The site on this DUF952 domain-containing protein from Pseudoalteromonas phenolica posed a problem of mixed chemistry. Exposed prolines, isoleucines and a phenylalanine lay among glutamates and polar loops, so a binder had to bury nonpolar surface without stranding groups that prefer water. All structures and binding outcomes here were computed, and none was measured.

Target sequence: MKSAIYLILPRTQVADVLAQPFYITPSIESEGFIHACSELQIDYVVARFYEDKGPLALLKVDPDLITAEVKYEGATNNPELGLFPHIYGPLNTSAVVEVSELKYQ

Starting minibinder, 68 residues: QSPIARRIIRRIRRLIRRIGRKSPIIRRHLERMLRRMQNRPAGRDPRTQRRLQRLLDDLQRYADQQGV

Here is the predicted structure of the unmutated complex.
């Protein structure tokens, strides 16, 4: 399996999201893709974008099961984080292989 | 595109149109995704056919859930 791709969302949304066969985000409209992250990028994304957003969940996604195109692009000024996975289209929720809690909030 | 892939794509488009009657926002994004899949140079690649089949299966499940 290629390195897993992760999505972060409030725990309260997980059941509704997974009940639908496709997950979309506002960024599909504004930017053309869903923002995701690699394992090493999780702490950075939580700290930057999810501060004070309540209890979070982590969706582990198998990139071999994703039907949309995935591109690794965008970067921070920290080269150790690398490029971020961007999902160019609705995410098929059948590609989610694990759901876990983020314990840091 | 292989003959198998073309048949799968026609079925995908039919399902997207049916879904779009109730969910035009999701329809737009599904159509965009399909165009990106079709524009890949590996239309005869077995991985592309498996991805198309998965999309078809997911769309059928979505249509069933929506009653369309």
């Amino acid at each position: 399996m290629k390195s897993a791709i992760y999505l972060i969302l409030p725990r309260t949304q997980v059941a509704d999201v997974l009940a639908q066969p496709f997950y979309i985000t506002p960024s599909i409209e504004s930017e053309g893709f869903i923002h995701a992250c690699s394992e090493l990028q999780i702490d950075y994304v939580v700290a930057r974008f999810y501060e004070d957003k309540g209890p979070l969940a982590l969706l582990k996604v198998d990139p071999d099961l994703i039907t949309a195109e995935v591109k690794y692009e965008g970067a921070t000024n920290n080269p150790e984080l690398g490029l971020f996975p961007h999902i160019y289209g609705p995410l098929n929720t059948s590609a989610v292989v694990e759901v876990s809690e983020l314990k840091y909030q | 595109q292989s003959p198998i892939a073309r048949r799968i794509i026609r079925r995908i488009r039919r399902l997207i149109r049916r879904i779009g009657r109730k969910s035009p926002i999701i329809r737009r994004h599904l159509e965009r995704m399909l165009r990106r899949m079709q524009n890949r140079p590996a239309g005869r690649d077995p991985r592309t056919q498996r991805r198309l089949q998965r999309l078809l299966d997911d769309l059928q499940r979505y249509a069933d859930q929506q009653g369309v």

The binder's second helix crossed target P90, reaching target E29 and E69, while its third ran past target F22 and P21. A script chose the mutations, making each variant from the running best.

## Variant 1: positions 26, 30 and 33

With I to V at position 26, L to M at position 30 and M to W at position 33, the binder was predicted to bind worse. All three original side chains had rested on target P90. Now valine only grazed it and the other two left it, although tryptophan hydrogen-bonded to the backbone of target T67. Uncovering the proline may have been the cost, along with a lost hydrogen bond from binder H29 to target E29.

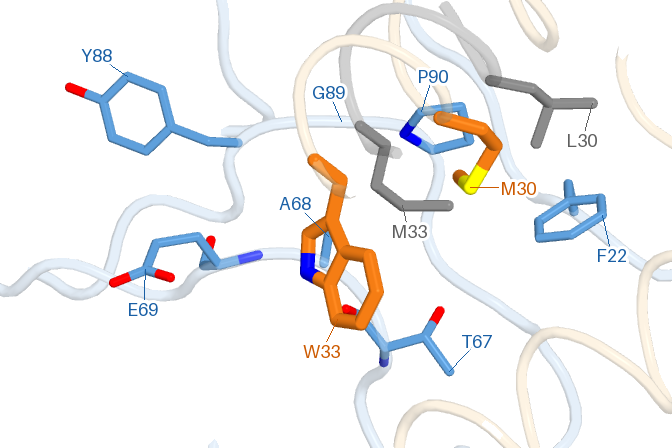
M to W at position 33 and L to M at position 30 near target F22, T67 and P90, with old side chains gray, new ones orange and target residues blue. Each close-up shows one of several predicted models, with close polar atoms joined by dashes; a bond that most other predictions lack is treated as absent in the text.

## Variant 2: positions 32 and 40

R to Q at position 32 and R to V at position 40 brought no real change in predicted affinity. Binder R32 had brushed target I28 and loop residue R40 had leaned on target E69, while neither replacement kept a steady contact. Both arginines looked dispensable, but the starting design remained the running best.

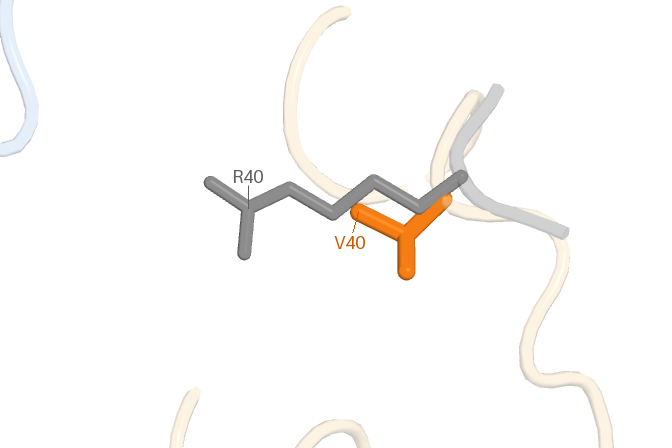
R to V at position 40, with the old binder laid onto the new pose and no target residue near enough to draw.

## Variant 3: positions 55 and 62

For L to F at position 55 and Y to F at position 62, the computed verdict was an impaired binder. Both rings kept the old contacts, and binder F55 also reached target N92. However, the pose shifted, taking binder I26 off target P90 and breaking the hydrogen bond from binder H29 to target E29. The extra bulk may have displaced the binder.

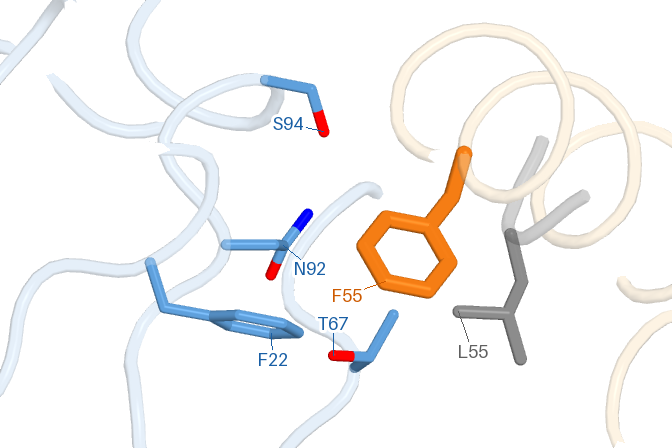
L to F at position 55 near target F22, T67 and N92, with the old binder laid onto the new pose.

## Variant 4: positions 26 and 29

Under I to L at position 26 and H to L at position 29, predicted affinity went up. Binder L26 exchanged target I24 for F22 while staying on P90. Binder L29 gave up the histidine's hydrogen bond to target E29 and lay against target I24, I28 and P90. That nonpolar cluster plausibly suited leucine better, though the mutations were not separated. Both were carried forward.

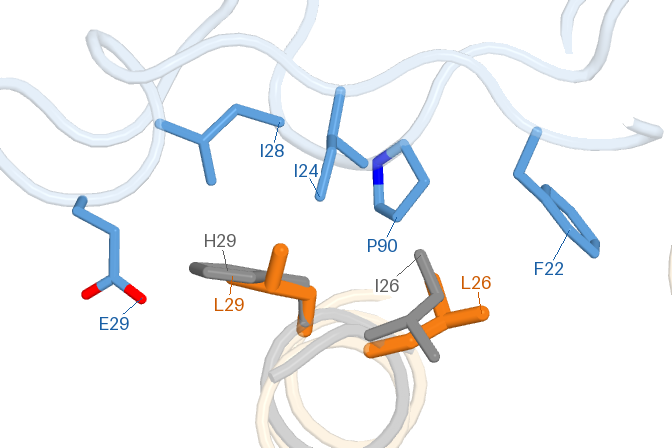
H to L at position 29 and I to L at position 26 among target F22, I24, I28 and P90.

## Variant 5: positions 4 and 36

I to R at position 4 and R to E at position 36 were expected to weaken the complex greatly, and no reliable pose emerged. Binder R36 had formed a salt bridge with target E69 and touched Y88, while sitting near the like charge of target K71. Binder I4 had no steady target contact, but a charge there might have disturbed the binder's own fold. Either mutation could have been responsible.

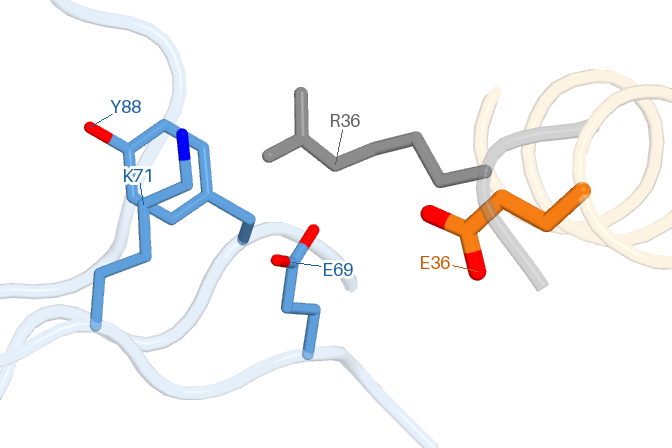
R to E at position 36 near target E69, K71 and Y88, with the variant laid onto the earlier pose.

## Variant 6: positions 33, 58 and 65

The variant with M to L at position 33, D to F at position 58 and Q to A at position 65 was modelled as binding far less tightly than the running best. It could not be placed with confidence. Binder M33 had touched target A68 and P90, and binder Q65 target P21. Binder D58 had hydrogen-bonded to target S94, which a phenylalanine side chain cannot do, so that was one possible cause.

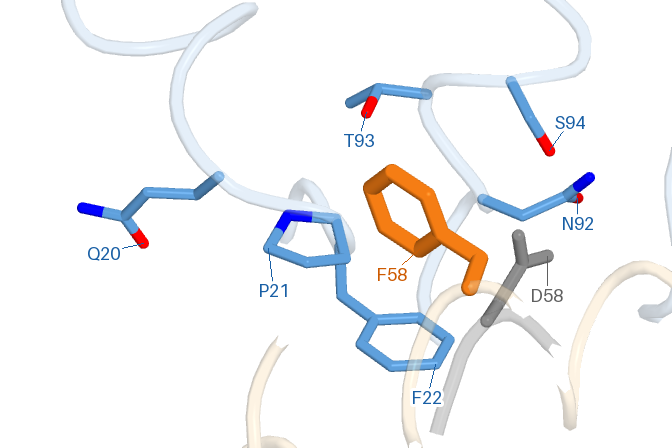
D to F at position 58 near target F22, N92 and S94, with the variant laid onto the earlier pose.

## Variant 7: positions 25 and 58

With I to V at position 25 and D to S at position 58, the prediction was worse binding. Binder position 25 only skimmed target E29 either way. Binder S58 still touched target F22 but lost the hydrogen bond to target S94, suggesting that aspartate's longer reach and carboxylate were useful.

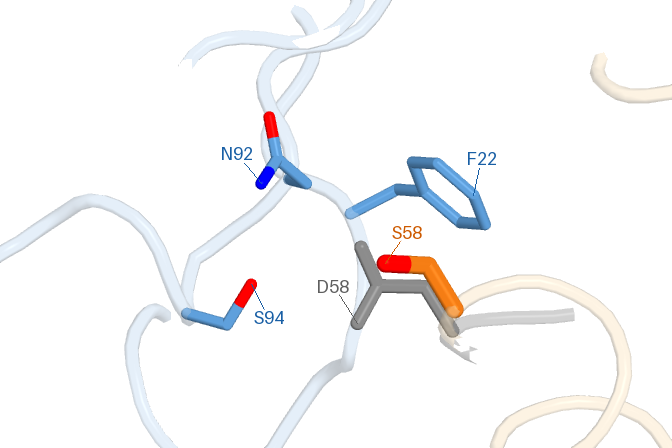
D to S at position 58 beside target F22, N92 and S94.

## Variant 8: positions 26, 28 and 54

L to V at position 26, R to E at position 28 and R to H at position 54 produced a steep decline in predicted affinity, with no dependable pose. In the running best, binder R28 formed a salt bridge with target E29, which glutamate would probably repel. Shorter side chains also put at risk the packing of binder L26 on target F22 and P90, and of binder R54 on target L65 and T67.

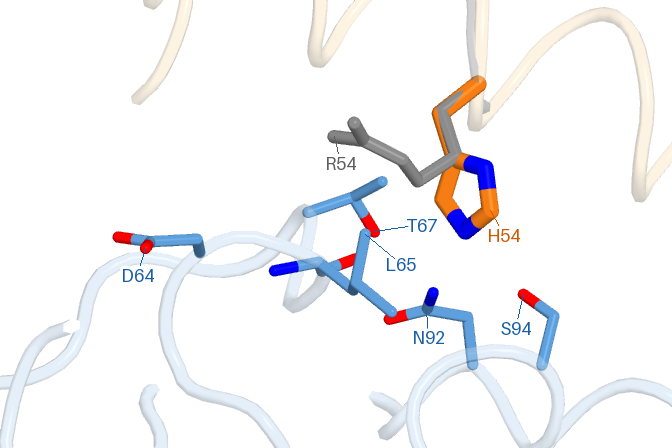
R to H at position 54 near target D64, L65 and T67, with the variant laid onto the earlier pose.

## Variant 9: positions 28 and 59

For R to I at position 28 and L to F at position 59, the computed verdict was a severely impaired binder whose placement was uncertain. Isoleucine could not maintain the salt bridge to target E29. Binder L59 had rested against target F22, where a rigid, larger ring may have been hard to fit.

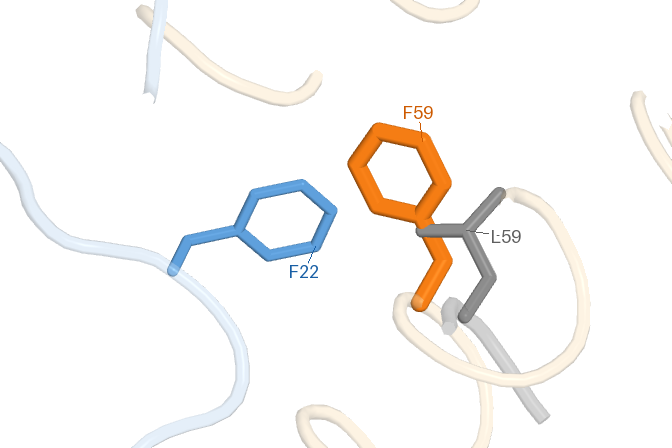
L to F at position 59 beside target F22.

## Variant 10: positions 26 and 55

Under L to M at position 26 and L to T at position 55, predicted affinity held about steady. Binder M26 kept target F22 and P90 and added I24, whereas binder T55 left target F22 and scarcely reached T67. A gain and a loss of packing may have cancelled, and neither mutation was kept.

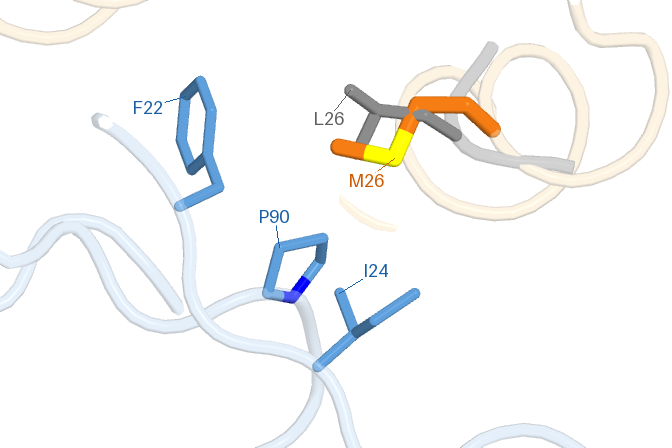
L to M at position 26 against target F22, I24 and P90.

## Variant 11: positions 54 and 65

R to T at position 54 and Q to M at position 65 were expected to leave the strength of the complex essentially unchanged. Binder T54 kept target T67 but lost L65. Binder M65 stayed on target P21, joined by binder R61. These positions seemed tolerant, and the running best stood.

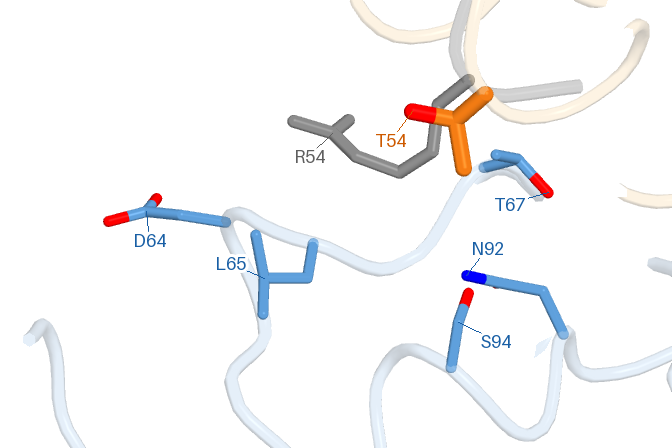
R to T at position 54 near target D64, L65 and T67.

## Variant 12: positions 36 and 62

The variant with R to S at position 36 and Y to E at position 62 was modelled as binding far less tightly, without a trustworthy pose. Serine removed the charge that had paired with target E69. Binder Y62 had lain against target P21 and F22. Aromatic rings pack well on both, and glutamate was probably a poor substitute.

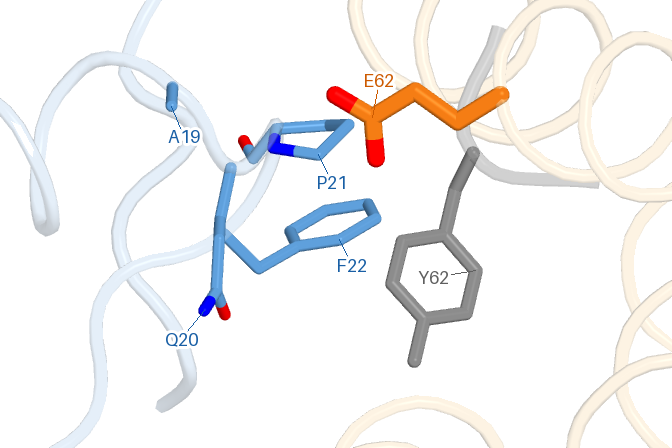
Y to E at position 62 near target P21 and F22, with the variant laid onto the earlier pose.

## Variant 13: positions 28 and 33

With R to Y at position 28 and M to N at position 33, the binder was predicted to bind worse. Binder Y28 made no steady contact in place of the salt bridge to target E29, and binder N33 kept target A68 but lost P90. Either loss could have contributed, although replacing binder R28 had now repeatedly accompanied a decline.

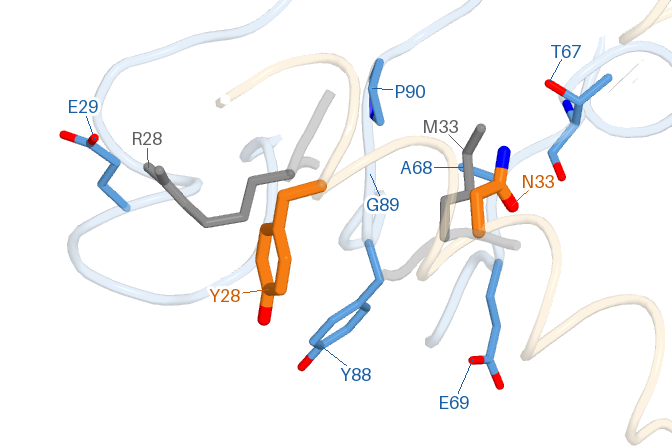
M to N at position 33 and R to Y at position 28 near target E29, A68 and P90.

## Variant 14: positions 28 and 36

R to M at position 28 and R to P at position 36 gave a decline in computed affinity. The salt bridges to target E29 and E69 both disappeared, and neither new residue touched the target steadily. Methionine offered length without charge, and proline may also have strained the helix.

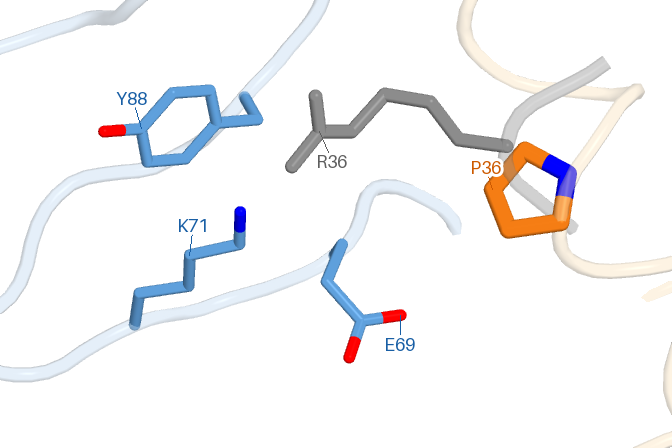
R to P at position 36 near target E69, K71 and Y88.

## Variant 15: positions 28, 30 and 62

For R to N at position 28, L to P at position 30 and Y to W at position 62, the predicted verdict was a greatly impaired binder with no convincing pose. Binder L30 had bridged target F22 and P90, and proline there probably distorted the helix. Losing the charge opposite target E29, or enlarging the ring against target P21 and F22, could also have hurt.

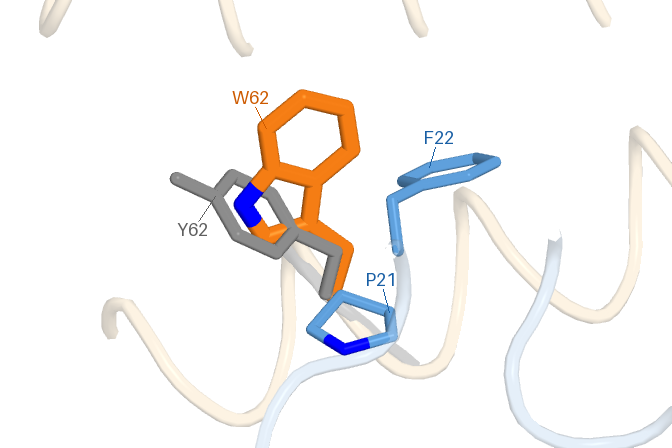
Y to W at position 62 beside target P21 and F22.

## Variant 16: positions 27 and 59

Under R to A at position 27 and L to M at position 59, predicted affinity rose sharply. Binder position 27 had no steady target contact before or after, and binder M59 touched target F22 as leucine had. Binder R61 gained target P21, and binder Q65 hydrogen-bonded to the backbone of target A19, but each had happened before without improvement, so the contacts did not explain so large a gain. Flexible methionine may have fitted better, or alanine may have steadied the helix. Both were carried forward.

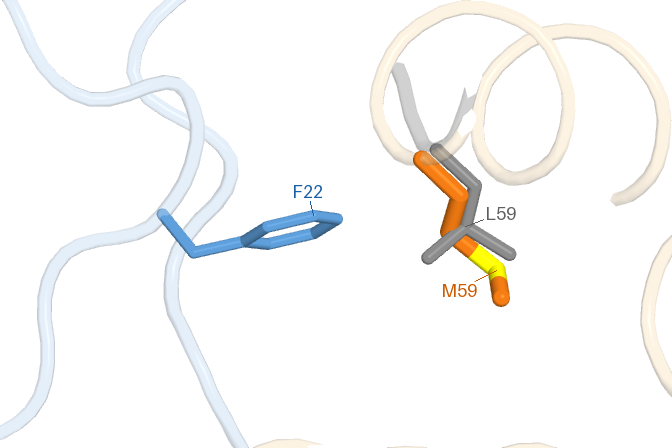
L to M at position 59 against target F22.

## Variant 17: positions 4 and 36

I to E at position 4 and R to E at position 36 were expected to weaken the complex greatly, and the pose was unresolved. As in variant 5, a charge replaced binder I4 while the arginine paired with target E69 became acidic. Possible damage to the fold again could not be separated from loss of the salt bridge.

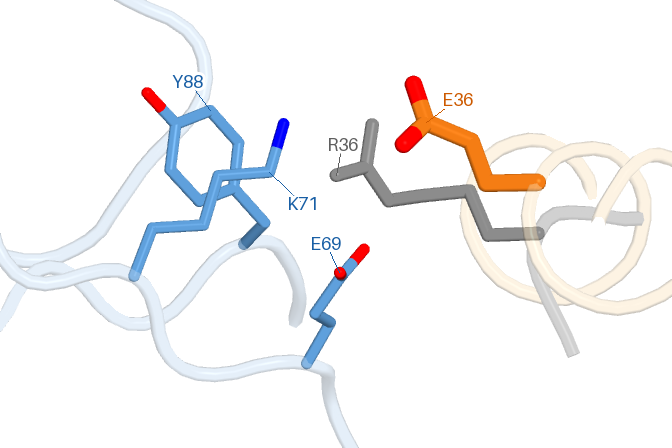
R to E at position 36 near target E69, K71 and Y88.

## Variant 18: positions 24, 33 and 36

The variant with P to K at position 24, M to S at position 33 and R to E at position 36 was modelled as binding more tightly than the running best. The local contacts did not explain this. Binder position 24 stayed off the target, S33 only grazed the surface methionine had covered, and binder E36 sat against the like charge of target E69.

Elsewhere, binder L26 gained target I24, and binder R51 reached target T67 and hydrogen-bonded to the backbone of A68. Perhaps serine made room, or removing proline relaxed the helix. All three mutations were kept. Since binder E36 was tolerated here, position 4 became the stronger suspect in variants 5 and 17.

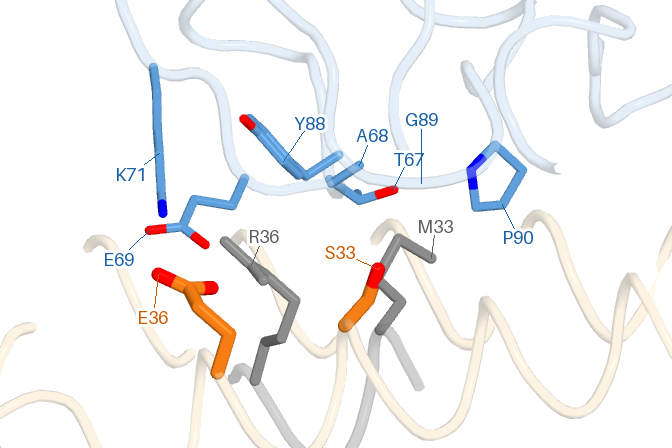
M to S at position 33 and R to E at position 36 near target T67, A68, E69 and P90.

## Variant 19: positions 29 and 37

With L to D at position 29 and M to H at position 37, the prediction was far worse binding. Binder D29 lost target I24 and put a carboxylate against target I28 and P90, close to acidic E29, probably incurring both desolvation and repulsion. Binder H37 lost methionine's contact with target T67, and binder R51 lost its hydrogen bond to target A68.

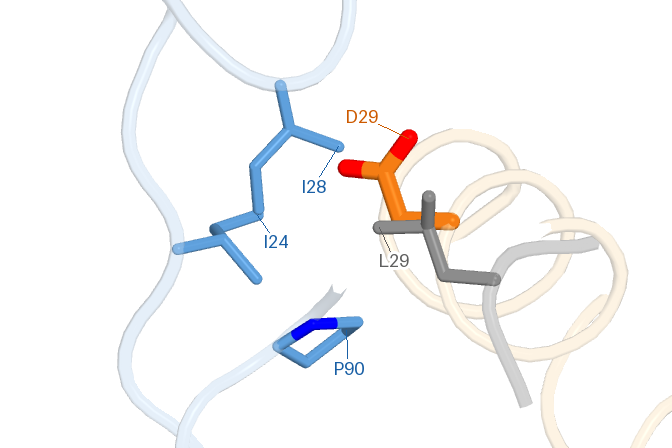
L to D at position 29 among target I24, I28 and P90.

## What this target wants

The best design was variant 18, which also carried the mutations of variants 4 and 16. It had a confidently modelled interface and was predicted to bind far better than the start.

Final sequence: QSPIARRIIRRIRRLIRRIGRKSKILARLLERSLREMQNRPAGRDPRTQRRLQRLLDDMQRYADQQGV

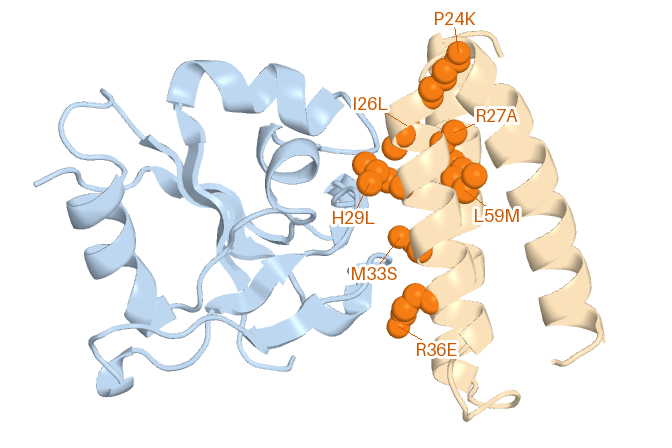
The final complex, with the target pale blue, the binder pale orange and side chains that differ from the start as orange spheres.

The predictions favored nonpolar cover for target F22, I24, I28 and P90, supplied by binder leucines at 26, 29, 30 and 55 and methionine at 59, with binder Y62 against target P21 and F22. Around that core they favored binder R28 paired with target E29, and binder D58 hydrogen-bonding to target N92 and S94. Binder R51, R54 and Q65 bonded to the target's backbone, though the latter two had appeared replaceable, and binder M37 rested on target T67. Neither a large residue at binder position 33 nor a salt bridge from 36 was essential.

The predictions disfavored variants with acids at binder positions 28, 29 or 62, larger aromatics at 33, 55, 58, 59 or 62, proline at 30 or 36, or a charge at 4. Because every variant combined mutations, each preference for a single position remained an inference.